Our target is phosphoribosyl-ATP pyrophosphatase from Pseudomonadota, and here is its sequence: MGDSVLSAIQQTITQRKSANPSESYVAQLLHKGEDKILKKVIEEAGEVLMASKDKNPSHLVYEVADLWFHTMILLTHHDLKAEDVLDELARRQGLSGLVEKAARTES

Our starting binder is an antibody Fv, with these heavy and light variable domains: VH: EVQLVESGGGLVQPGGSLRLSCAASGFTFSSYLMNWVRQAPGKGLEWVGQILPTSLGGTTHYAESVKGRFTISRDDSKNSLYLQMNSLKTEDTAVYYCARSKDVFSGMDYWGQGTTVTVSS VL: DIVMTQTPLSLSVTPGQPASISCKSSQSHVKDWRQMLDNWVLQKPGQSPQRLIYEDSNRDSGVPDRFSGSGSGTDFTLKISRVEAEDVGVYYCMQQFFYATFGQGTKLEIK

In silico complex, binder last:
Amino acid sequence: MGDSVLSAIQQTITQRKSANPSESYVAQLLHKGEDKILKKVIEEAGEVLMASKDKNPSHLVYEVADLWFHTMILLTHHDLKAEDVLDELARRQGLSGLVEKAARTES
Amino acid sequence: EVQLVESGGGLVQPGGSLRLSCAASGFTFSSYLMNWVRQAPGKGLEWVGQILPTSLGGTTHYAESVKGRFTISRDDSKNSLYLQMNSLKTEDTAVYYCARSKDVFSGMDYWGQGTTVTVSS
Amino acid sequence: DIVMTQTPLSLSVTPGQPASISCKSSQSHVKDWRQMLDNWVLQKPGQSPQRLIYEDSNRDSGVPDRFSGSGSGTDFTLKISRVEAEDVGVYYCMQQFFYATFGQGTKLEIK
Repeated sequence: MGDSVLSAIQQTITQRKSANPSESYVAQLLHKGEDKILKKVIEEAGEVLMASKDKNPSHLVYEVADLWFHTMILLTHHDLKAEDVLDELARRQGLSGLVEKAARTES
Repeated sequence: EVQLVESGGGLVQPGGSLRLSCAASGFTFSSYLMNWVRQAPGKGLEWVGQILPTSLGGTTHYAESVKGRFTISRDDSKNSLYLQMNSLKTEDTAVYYCARSKDVFSGMDYWGQGTTVTVSS
Repeated sequence: DIVMTQTPLSLSVTPGQPASISCKSSQSHVKDWRQMLDNWVLQKPGQSPQRLIYEDSNRDSGVPDRFSGSGSGTDFTLKISRVEAEDVGVYYCMQQFFYATFGQGTKLEIK
């Protein structure tokens, strides 16, 4: 089950794979292809770097959100979703909790 | 044809409670985000809150002015949206609209006719 | 948080003449993808609101092509190429991303 905000955004991005590129930014970017998506990811990462030097915390959060959004578009291009990233992070988070859960669910 | 029909408005004293309903038809209610929007007499539109589809967690979001006093719920089996309003203030006097949203980006594409709530002593 | 500021707040137009309404978001760093959140809503006298434009420039079904939307950065604009008597009402810009925010409204009247 993941974060309901990320799931709602992911569902919308996934729906936009078949949307008209002239009517949707997400559809346009998906139709332009991987290199355009990757360029946007790098551009947003650069904006995060610059925002980190600002003294305005809301600007940093804004730019990090933009980066996350474009990485979700990249995942969607590869037929992946934000939940796959959350599953990977849960795997890492659970190194101490994983020891307990693995002992209970083993076999 | 899409229809959204609000009901339950009326006159109530400050501190009182009131429950509004919105009956939906003509679309798959369970797949839509639902909103409440209000309009005080002679004023502009003010968003009150929303509820997501149950498949997306059924979570609610509220404007700061109503948080803690208002509760949005939905009953997909009855195609109905609800607004429970508690601790009402004179500032809550408004026409209350329900409105649907297709997804988290699309805004409100269809609005009901509204129901009037008057909070006065 | 986000404030949507409309200009003008009132507009009186001779039939057949163009009209333009502007909306500015208080966010200082709006990107291209945030324009997909931009909507225009019309409330005709005595009626409930109705959406005209969604995702910055897309007309809703049944909206005449004399209405057009456009945007750049924090600013977006509704234009009516030739105002008709039926266009009278209050126009609201709004954005929604979970939370929704409306502008103050622009009352359009026929002169």

The site is mostly helical. On one side, the target offers a nonpolar patch around V5, A8, I9 and F69, with the positive charge of R16 nearby. On the other, it presents the acidic residues E44, E63 and D66. Target residues go without a prefix, while H: and L: mark the binder's heavy and light chains, each numbered sequentially rather than by an antibody scheme. Every structure and outcome here is a computed prediction, untested by experiment. We compare each candidate with the working design, meaning the best one so far.

Let's begin with L:N58T, in CDR-L2, where the asparagine rests against E23 and hydrogen-bonds to its backbone. Predicted affinity for this candidate goes down sharply. The model cannot place the binder reliably, so we have no new contacts to inspect. Threonine is shorter and branches close to the main chain, and it may be unable to reach that backbone partner. We keep the asparagine.

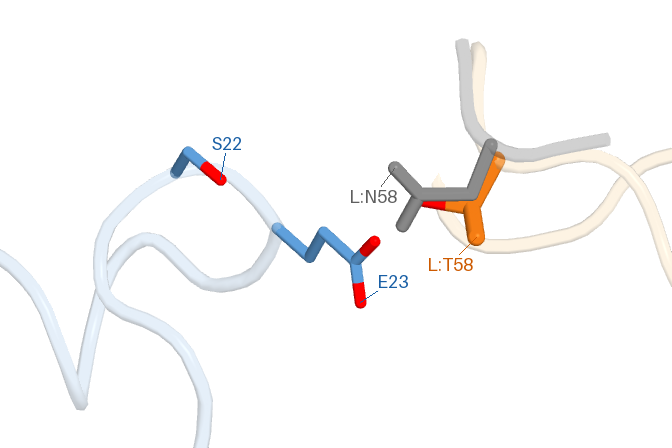
Here is L:N58T beside S22 and E23, with the old side chain in gray, the new one in orange and target residues in blue. Each close-up shows one of several predicted models, with close polar atoms joined by dashes; the text goes by what most predictions agree on, which may be fewer bonds.

Now take H:L56I, in CDR-H2. The leucine lies against S7, A8 and Q11. The binder bearing this mutation is predicted to perform like the working design. Isoleucine touches only A8, and elsewhere L:H29 loses its contact with the target's H59. Apparently a similarly sized aliphatic side chain is enough here, but with nothing gained, leucine stays.

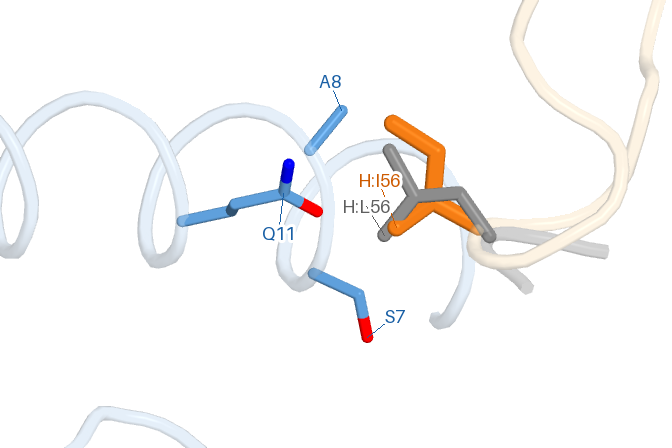
H:L56I is shown with S7, A8 and Q11.

In CDR-H3 we have H:F105W, replacing a phenylalanine that packs against T12 and F69. By the model's reckoning, this candidate is a far stronger binder than the working design. Tryptophan keeps those partners and extends to I13, R16 and V26. Around it, H:V104 picks up T12, and S4 gains a hydrogen bond with H:T59 and a backbone hydrogen bond with H:L56. The larger indole probably fills space that phenylalanine leaves open. We carry H:F105W forward into the working design.

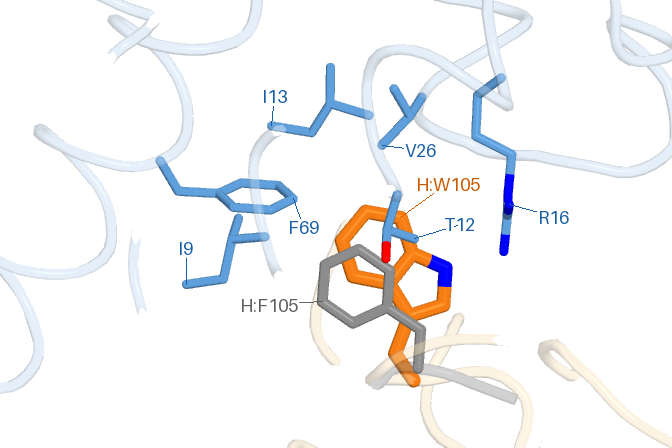
H:F105W appears among I9, T12, I13, R16, V26 and F69.

Back in CDR-L2, L:E55 forms a salt bridge with R16. Introduce L:E55N and what you get is a steep decline in predicted binding. No dependable bound arrangement emerges. Asparagine gives up both the negative charge and some length, and either loss could break the pairing with arginine.

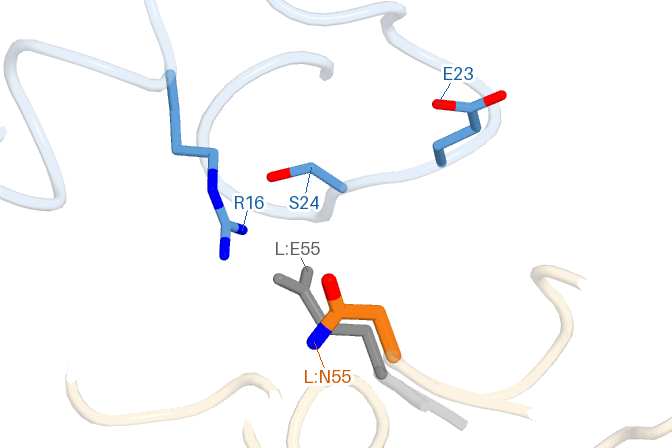
This view places L:E55N with R16, E23 and S24.

As for L:F98W, which changes a CDR-L3 phenylalanine lying across V5, A8 and I9, the binder ends up binding far worse in the prediction. Its position on the target is uncertain. A reasonable inference is that the phenyl ring already fits this stretch of helix closely, leaving little room for anything bigger.

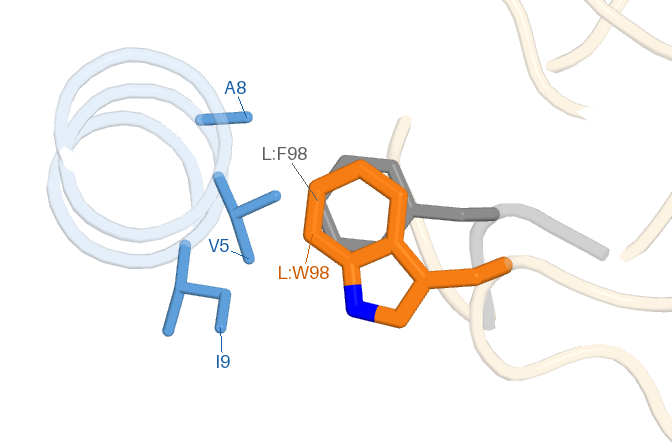
Here we see L:F98W with V5, A8 and I9.

Our next mutation, H:S101D, puts an acid at a CDR-H3 position whose serine has no lasting contact with the target. Think of it as neutral for predicted binding. The aspartate finds no steady partner either, which may explain the indifference. A salt bridge does appear between L:R34 and D66, but without evident benefit, so we leave the serine in place.

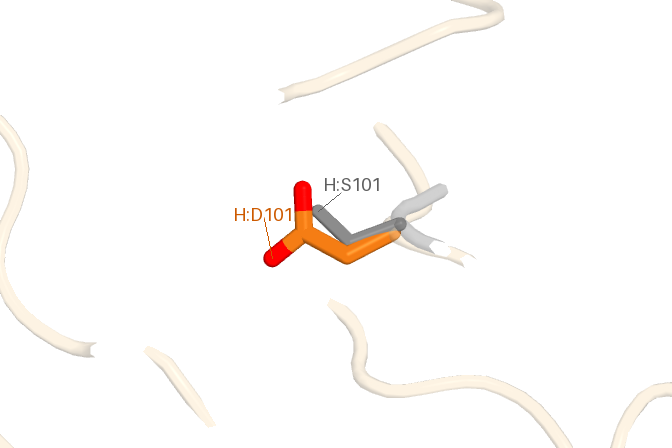
H:S101D is shown with no target residue near enough to draw.

Along the same loop, H:V104H replaces a valine nestled against A8, I9 and T12. Predicted affinity drops a long way, and the model offers no trustworthy complex. Histidine is larger and more polar than valine, so it plausibly fits poorly against this largely nonpolar helix face.

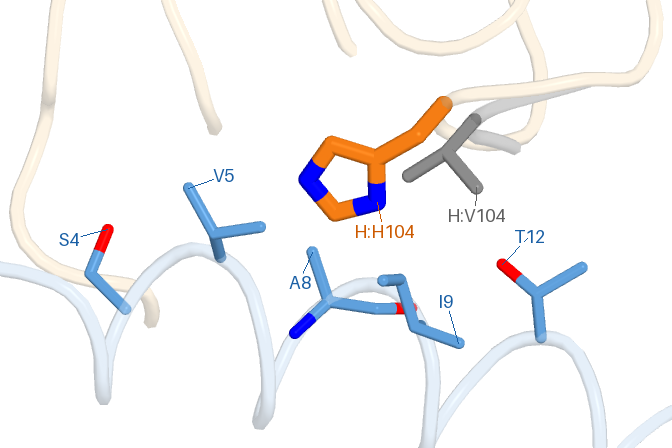
H:V104H is laid onto the earlier design's pose, with S4, V5, A8, I9 and T12.

With L:F98Y, we add a hydroxyl to the ring that meets V5, A8 and I9. In the prediction, the binder bearing it underperforms the working design by a wide margin. We cannot say with confidence how it sits. Tyrosine and tryptophan both add bulk and a polar group, which suggests that this spot favors a plain hydrocarbon ring of the original size.

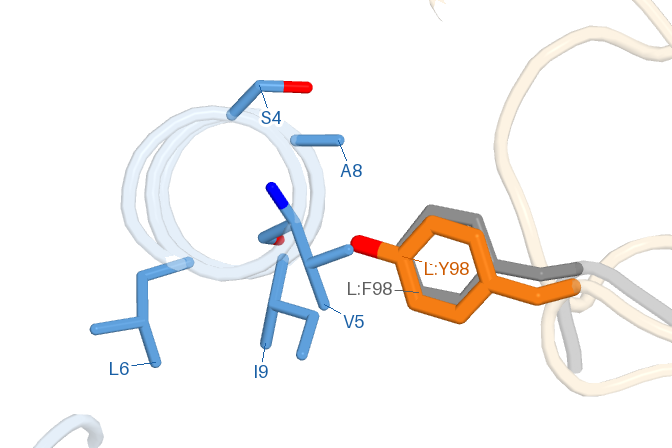
L:F98Y is superimposed on the earlier design's pose, alongside S4, V5, L6, A8 and I9.

Consider H:L56F. In the working design, this leucine touches S7, A8 and Q11 and shares a backbone hydrogen bond with S4. The model reckons this candidate a much weaker binder and finds no convincing placement for it. Since isoleucine is tolerated, the likely difficulty is shape: a broad, rigid ring may not fit where a smaller aliphatic group does.

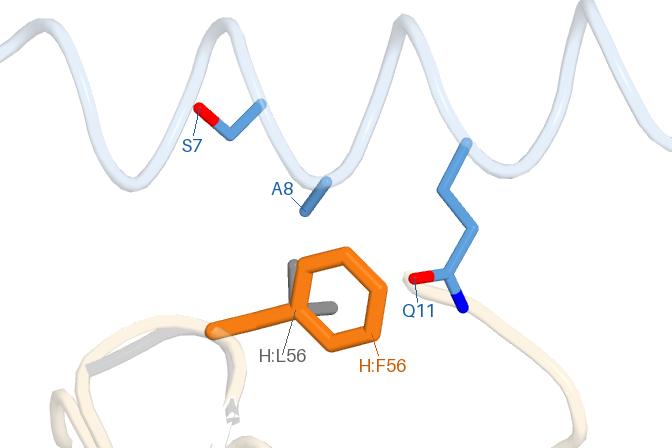
H:L56F is overlaid on the earlier design's pose, next to S7, A8 and Q11.

Recall that L:N58 leans on E23 and hydrogen-bonds to its backbone. Introduce L:N58R and you get a decline in computed binding. Arginine still touches E23 and even forms a salt bridge with it, but the bond to its backbone is gone, as is the one between H:L56 and S4. A charge pair on a long, flexible side chain seems a poor trade for asparagine's well-placed amide.

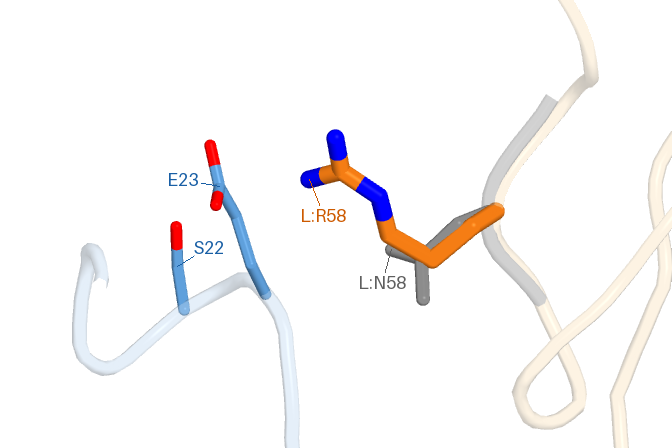
This is L:N58R with S22 and E23.

Over in CDR-L1, L:D32 contacts Y25 and pairs with the charge of K40. As for L:D32E, the binder is expected to bind about as well as before. Glutamate keeps the K40 salt bridge but lets go of Y25, and the backbone bond between H:L56 and S4 disappears. Those lost contacts presumably count for little, and the charge pair tolerates either length. The aspartate stays.

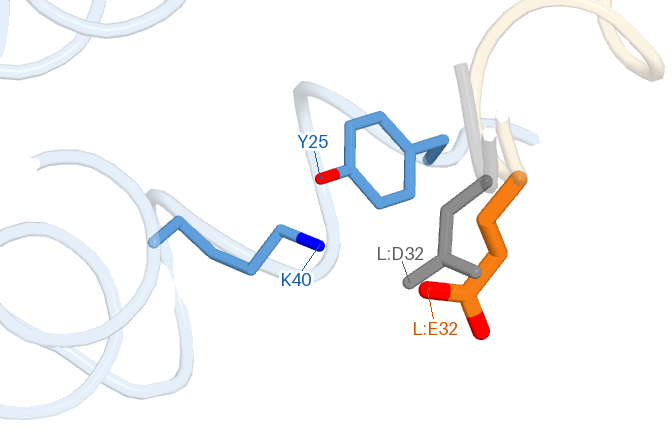
L:D32E appears with Y25 and K40.

In CDR-L3, L:F97Y adds a hydroxyl to a phenylalanine resting on I9. Think of this one as a major downgrade to predicted binding. The complex is too uncertain for us to read its contacts. Burying a hydroxyl without a hydrogen-bond partner is costly, and that, or simple crowding, may be what happens here.

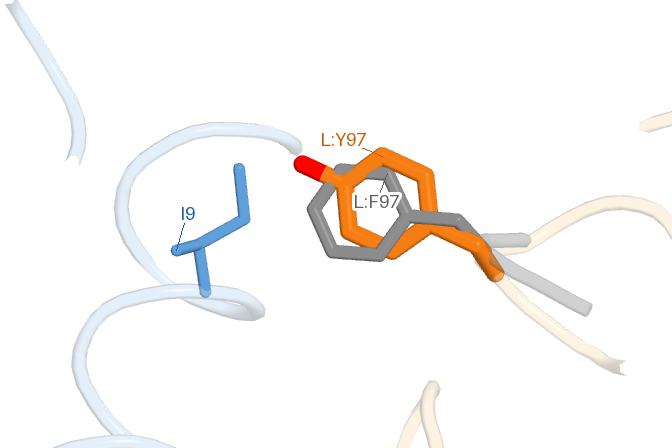
L:F97Y is drawn beside I9.

Now L:N58H puts an imidazole in place of the amide that touches E23 and bonds to its backbone. Predicted affinity goes down. Histidine stays against E23 but makes no hydrogen bond, and a contact gained between L:M36 and V26 does not compensate. Taken with threonine and arginine, this suggests that asparagine's particular reach and geometry are what suit the site.

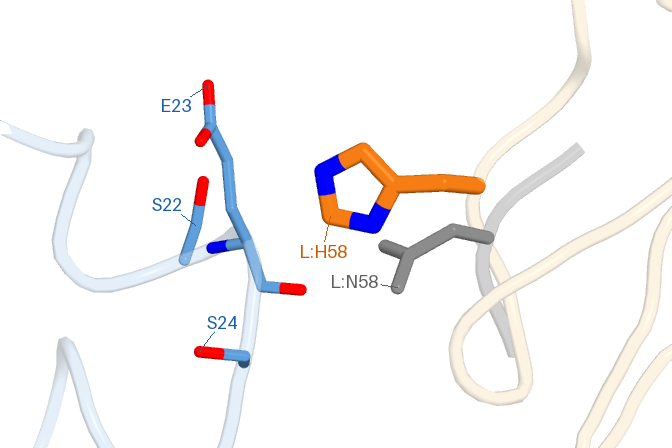
Here is L:N58H with S22, E23 and S24.

L:E55D shortens the glutamate that pairs with R16 while preserving its charge. The binder bearing it falls far behind the working design in predicted binding, with no reliable docking to examine. So charge alone appears insufficient. Aspartate and asparagine are both a methylene shorter than glutamate, and the simplest reading is that neither reaches R16 properly.

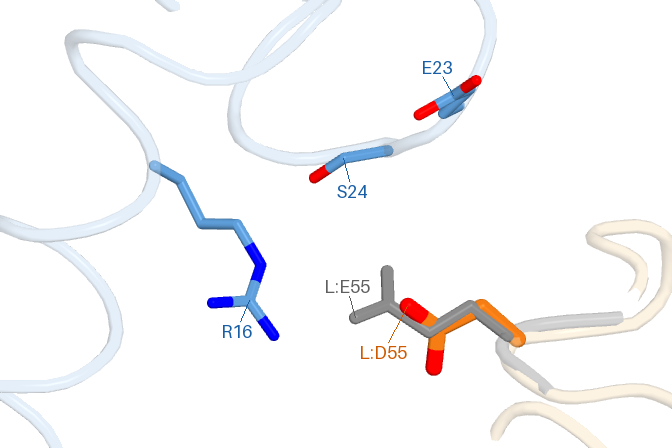
L:E55D is laid onto the earlier design's pose, with R16, E23 and S24.

Turn to L:K31H, in CDR-L1. The lysine lies along Y62 and forms salt bridges with E44, E63 and D66. By the model's reckoning, this candidate is a weaker binder than the working design. Histidine only grazes D66, and the salt bridges vanish. Being shorter and mostly uncharged at neutral pH, it is probably ill equipped to engage this acidic cluster.

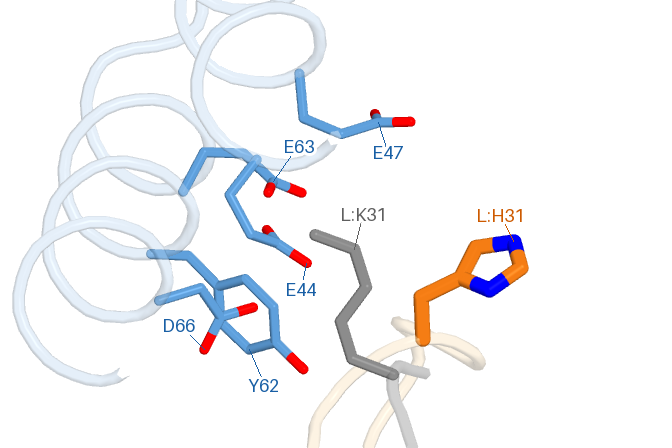
L:K31H is shown among E44, E47, Y62, E63 and D66.

At that same lysine, with its acidic partners and its contact with Y62, introduce L:K31D and what you get is weaker predicted binding. The aspartate brings its negative charge close to E44 and D66, so repulsion likely replaces attraction. Both substitutions point toward a need for a long, positive side chain.

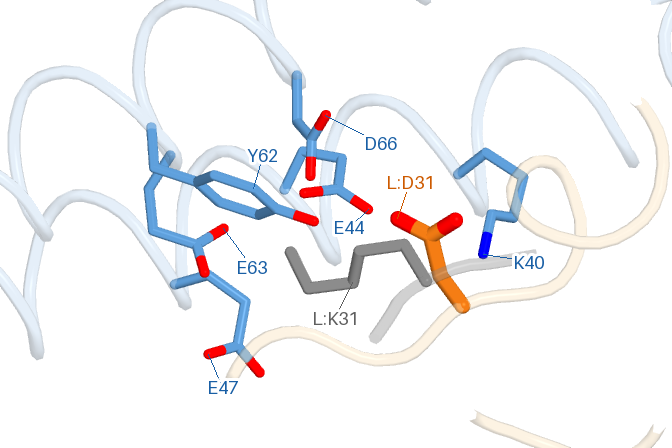
L:K31D is shown with K40, E44, E47, Y62, E63 and D66.

As for H:W105Q, it exchanges the tryptophan spanning T12, I13, R16, V26 and F69 for a flexible amide, and the binder ends up with far poorer predicted binding. The model cannot settle on how it attaches. Tryptophan ranks well above both phenylalanine and glutamine, consistent with a site that rewards broad aromatic surface.

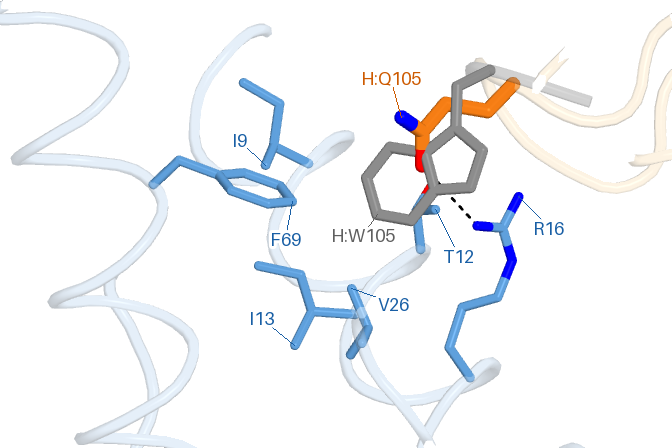
H:W105Q appears with I9, T12, I13, R16, V26 and F69.

In CDR-H1, H:L33Y replaces a leucine that makes no consistent contact with the target. Think of it as an upgrade to predicted binding. Tyrosine reaches A8, while L:F97 gains contact with F69 and L:R34 forms a salt bridge with D66. That bridge also accompanies the neutral H:S101D, so the added packing is the likelier explanation. H:L33Y joins the working design.

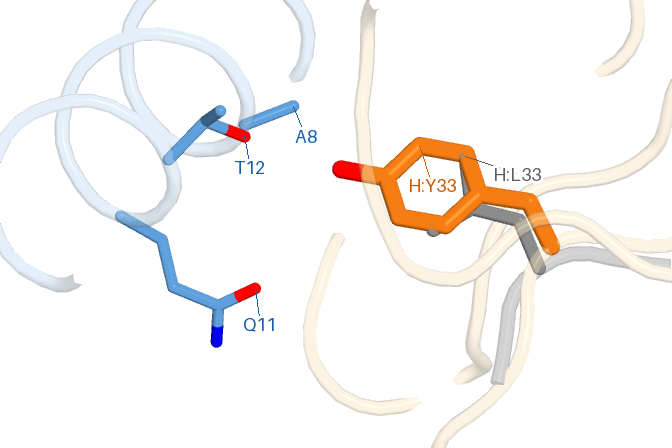
Here we see H:L33Y with A8, Q11 and T12.

The best design of the series therefore carries H:F105W and H:L33Y. It is predicted to bind far better than the start, with moderate confidence in the modelled interface.

Here is its sequence: VH: EVQLVESGGGLVQPGGSLRLSCAASGFTFSSYYMNWVRQAPGKGLEWVGQILPTSLGGTTHYAESVKGRFTISRDDSKNSLYLQMNSLKTEDTAVYYCARSKDVWSGMDYWGQGTTVTVSS VL: DIVMTQTPLSLSVTPGQPASISCKSSQSHVKDWRQMLDNWVLQKPGQSPQRLIYEDSNRDSGVPDRFSGSGSGTDFTLKISRVEAEDVGVYYCMQQFFYATFGQGTKLEIK

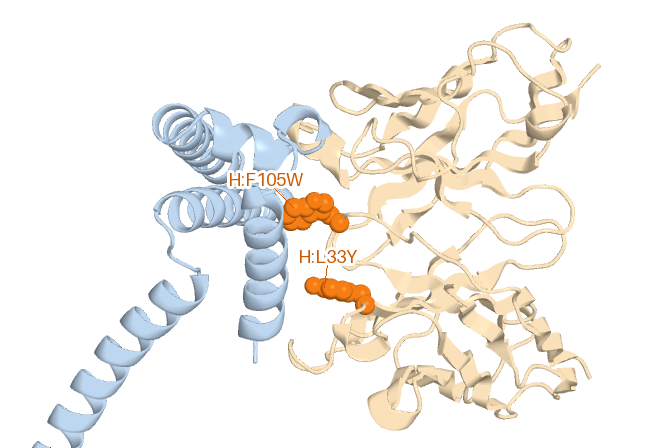
The whole final complex has the target in pale blue, the binder in pale orange and the side chains that differ from the start as orange spheres.

So what does this target want? On its nonpolar face, the predictions favor side chains matched to the space available: a broad tryptophan at H:105, a compact valine at H:104, leucine or isoleucine at H:56, a tyrosine reaching A8 from H:33, and plain phenylalanines at L:97 and L:98. Around that face, they favor polar groups with suitable reach: glutamate at L:55 for R16, asparagine at L:58 for the backbone of E23, and lysine at L:31 for the acidic cluster. There is some latitude at L:32, where either acid serves, and at H:101, which accepts serine or aspartate.

The same predictions argue against giving up ring surface at H:105, putting rings at H:56 or H:104, or adding bulk or hydroxyls to the CDR-L3 phenylalanines. They also disfavor shortening L:E55, removing the positive charge of L:K31, and trading away the hydrogen bond from L:N58 to the target's backbone, even for a salt bridge.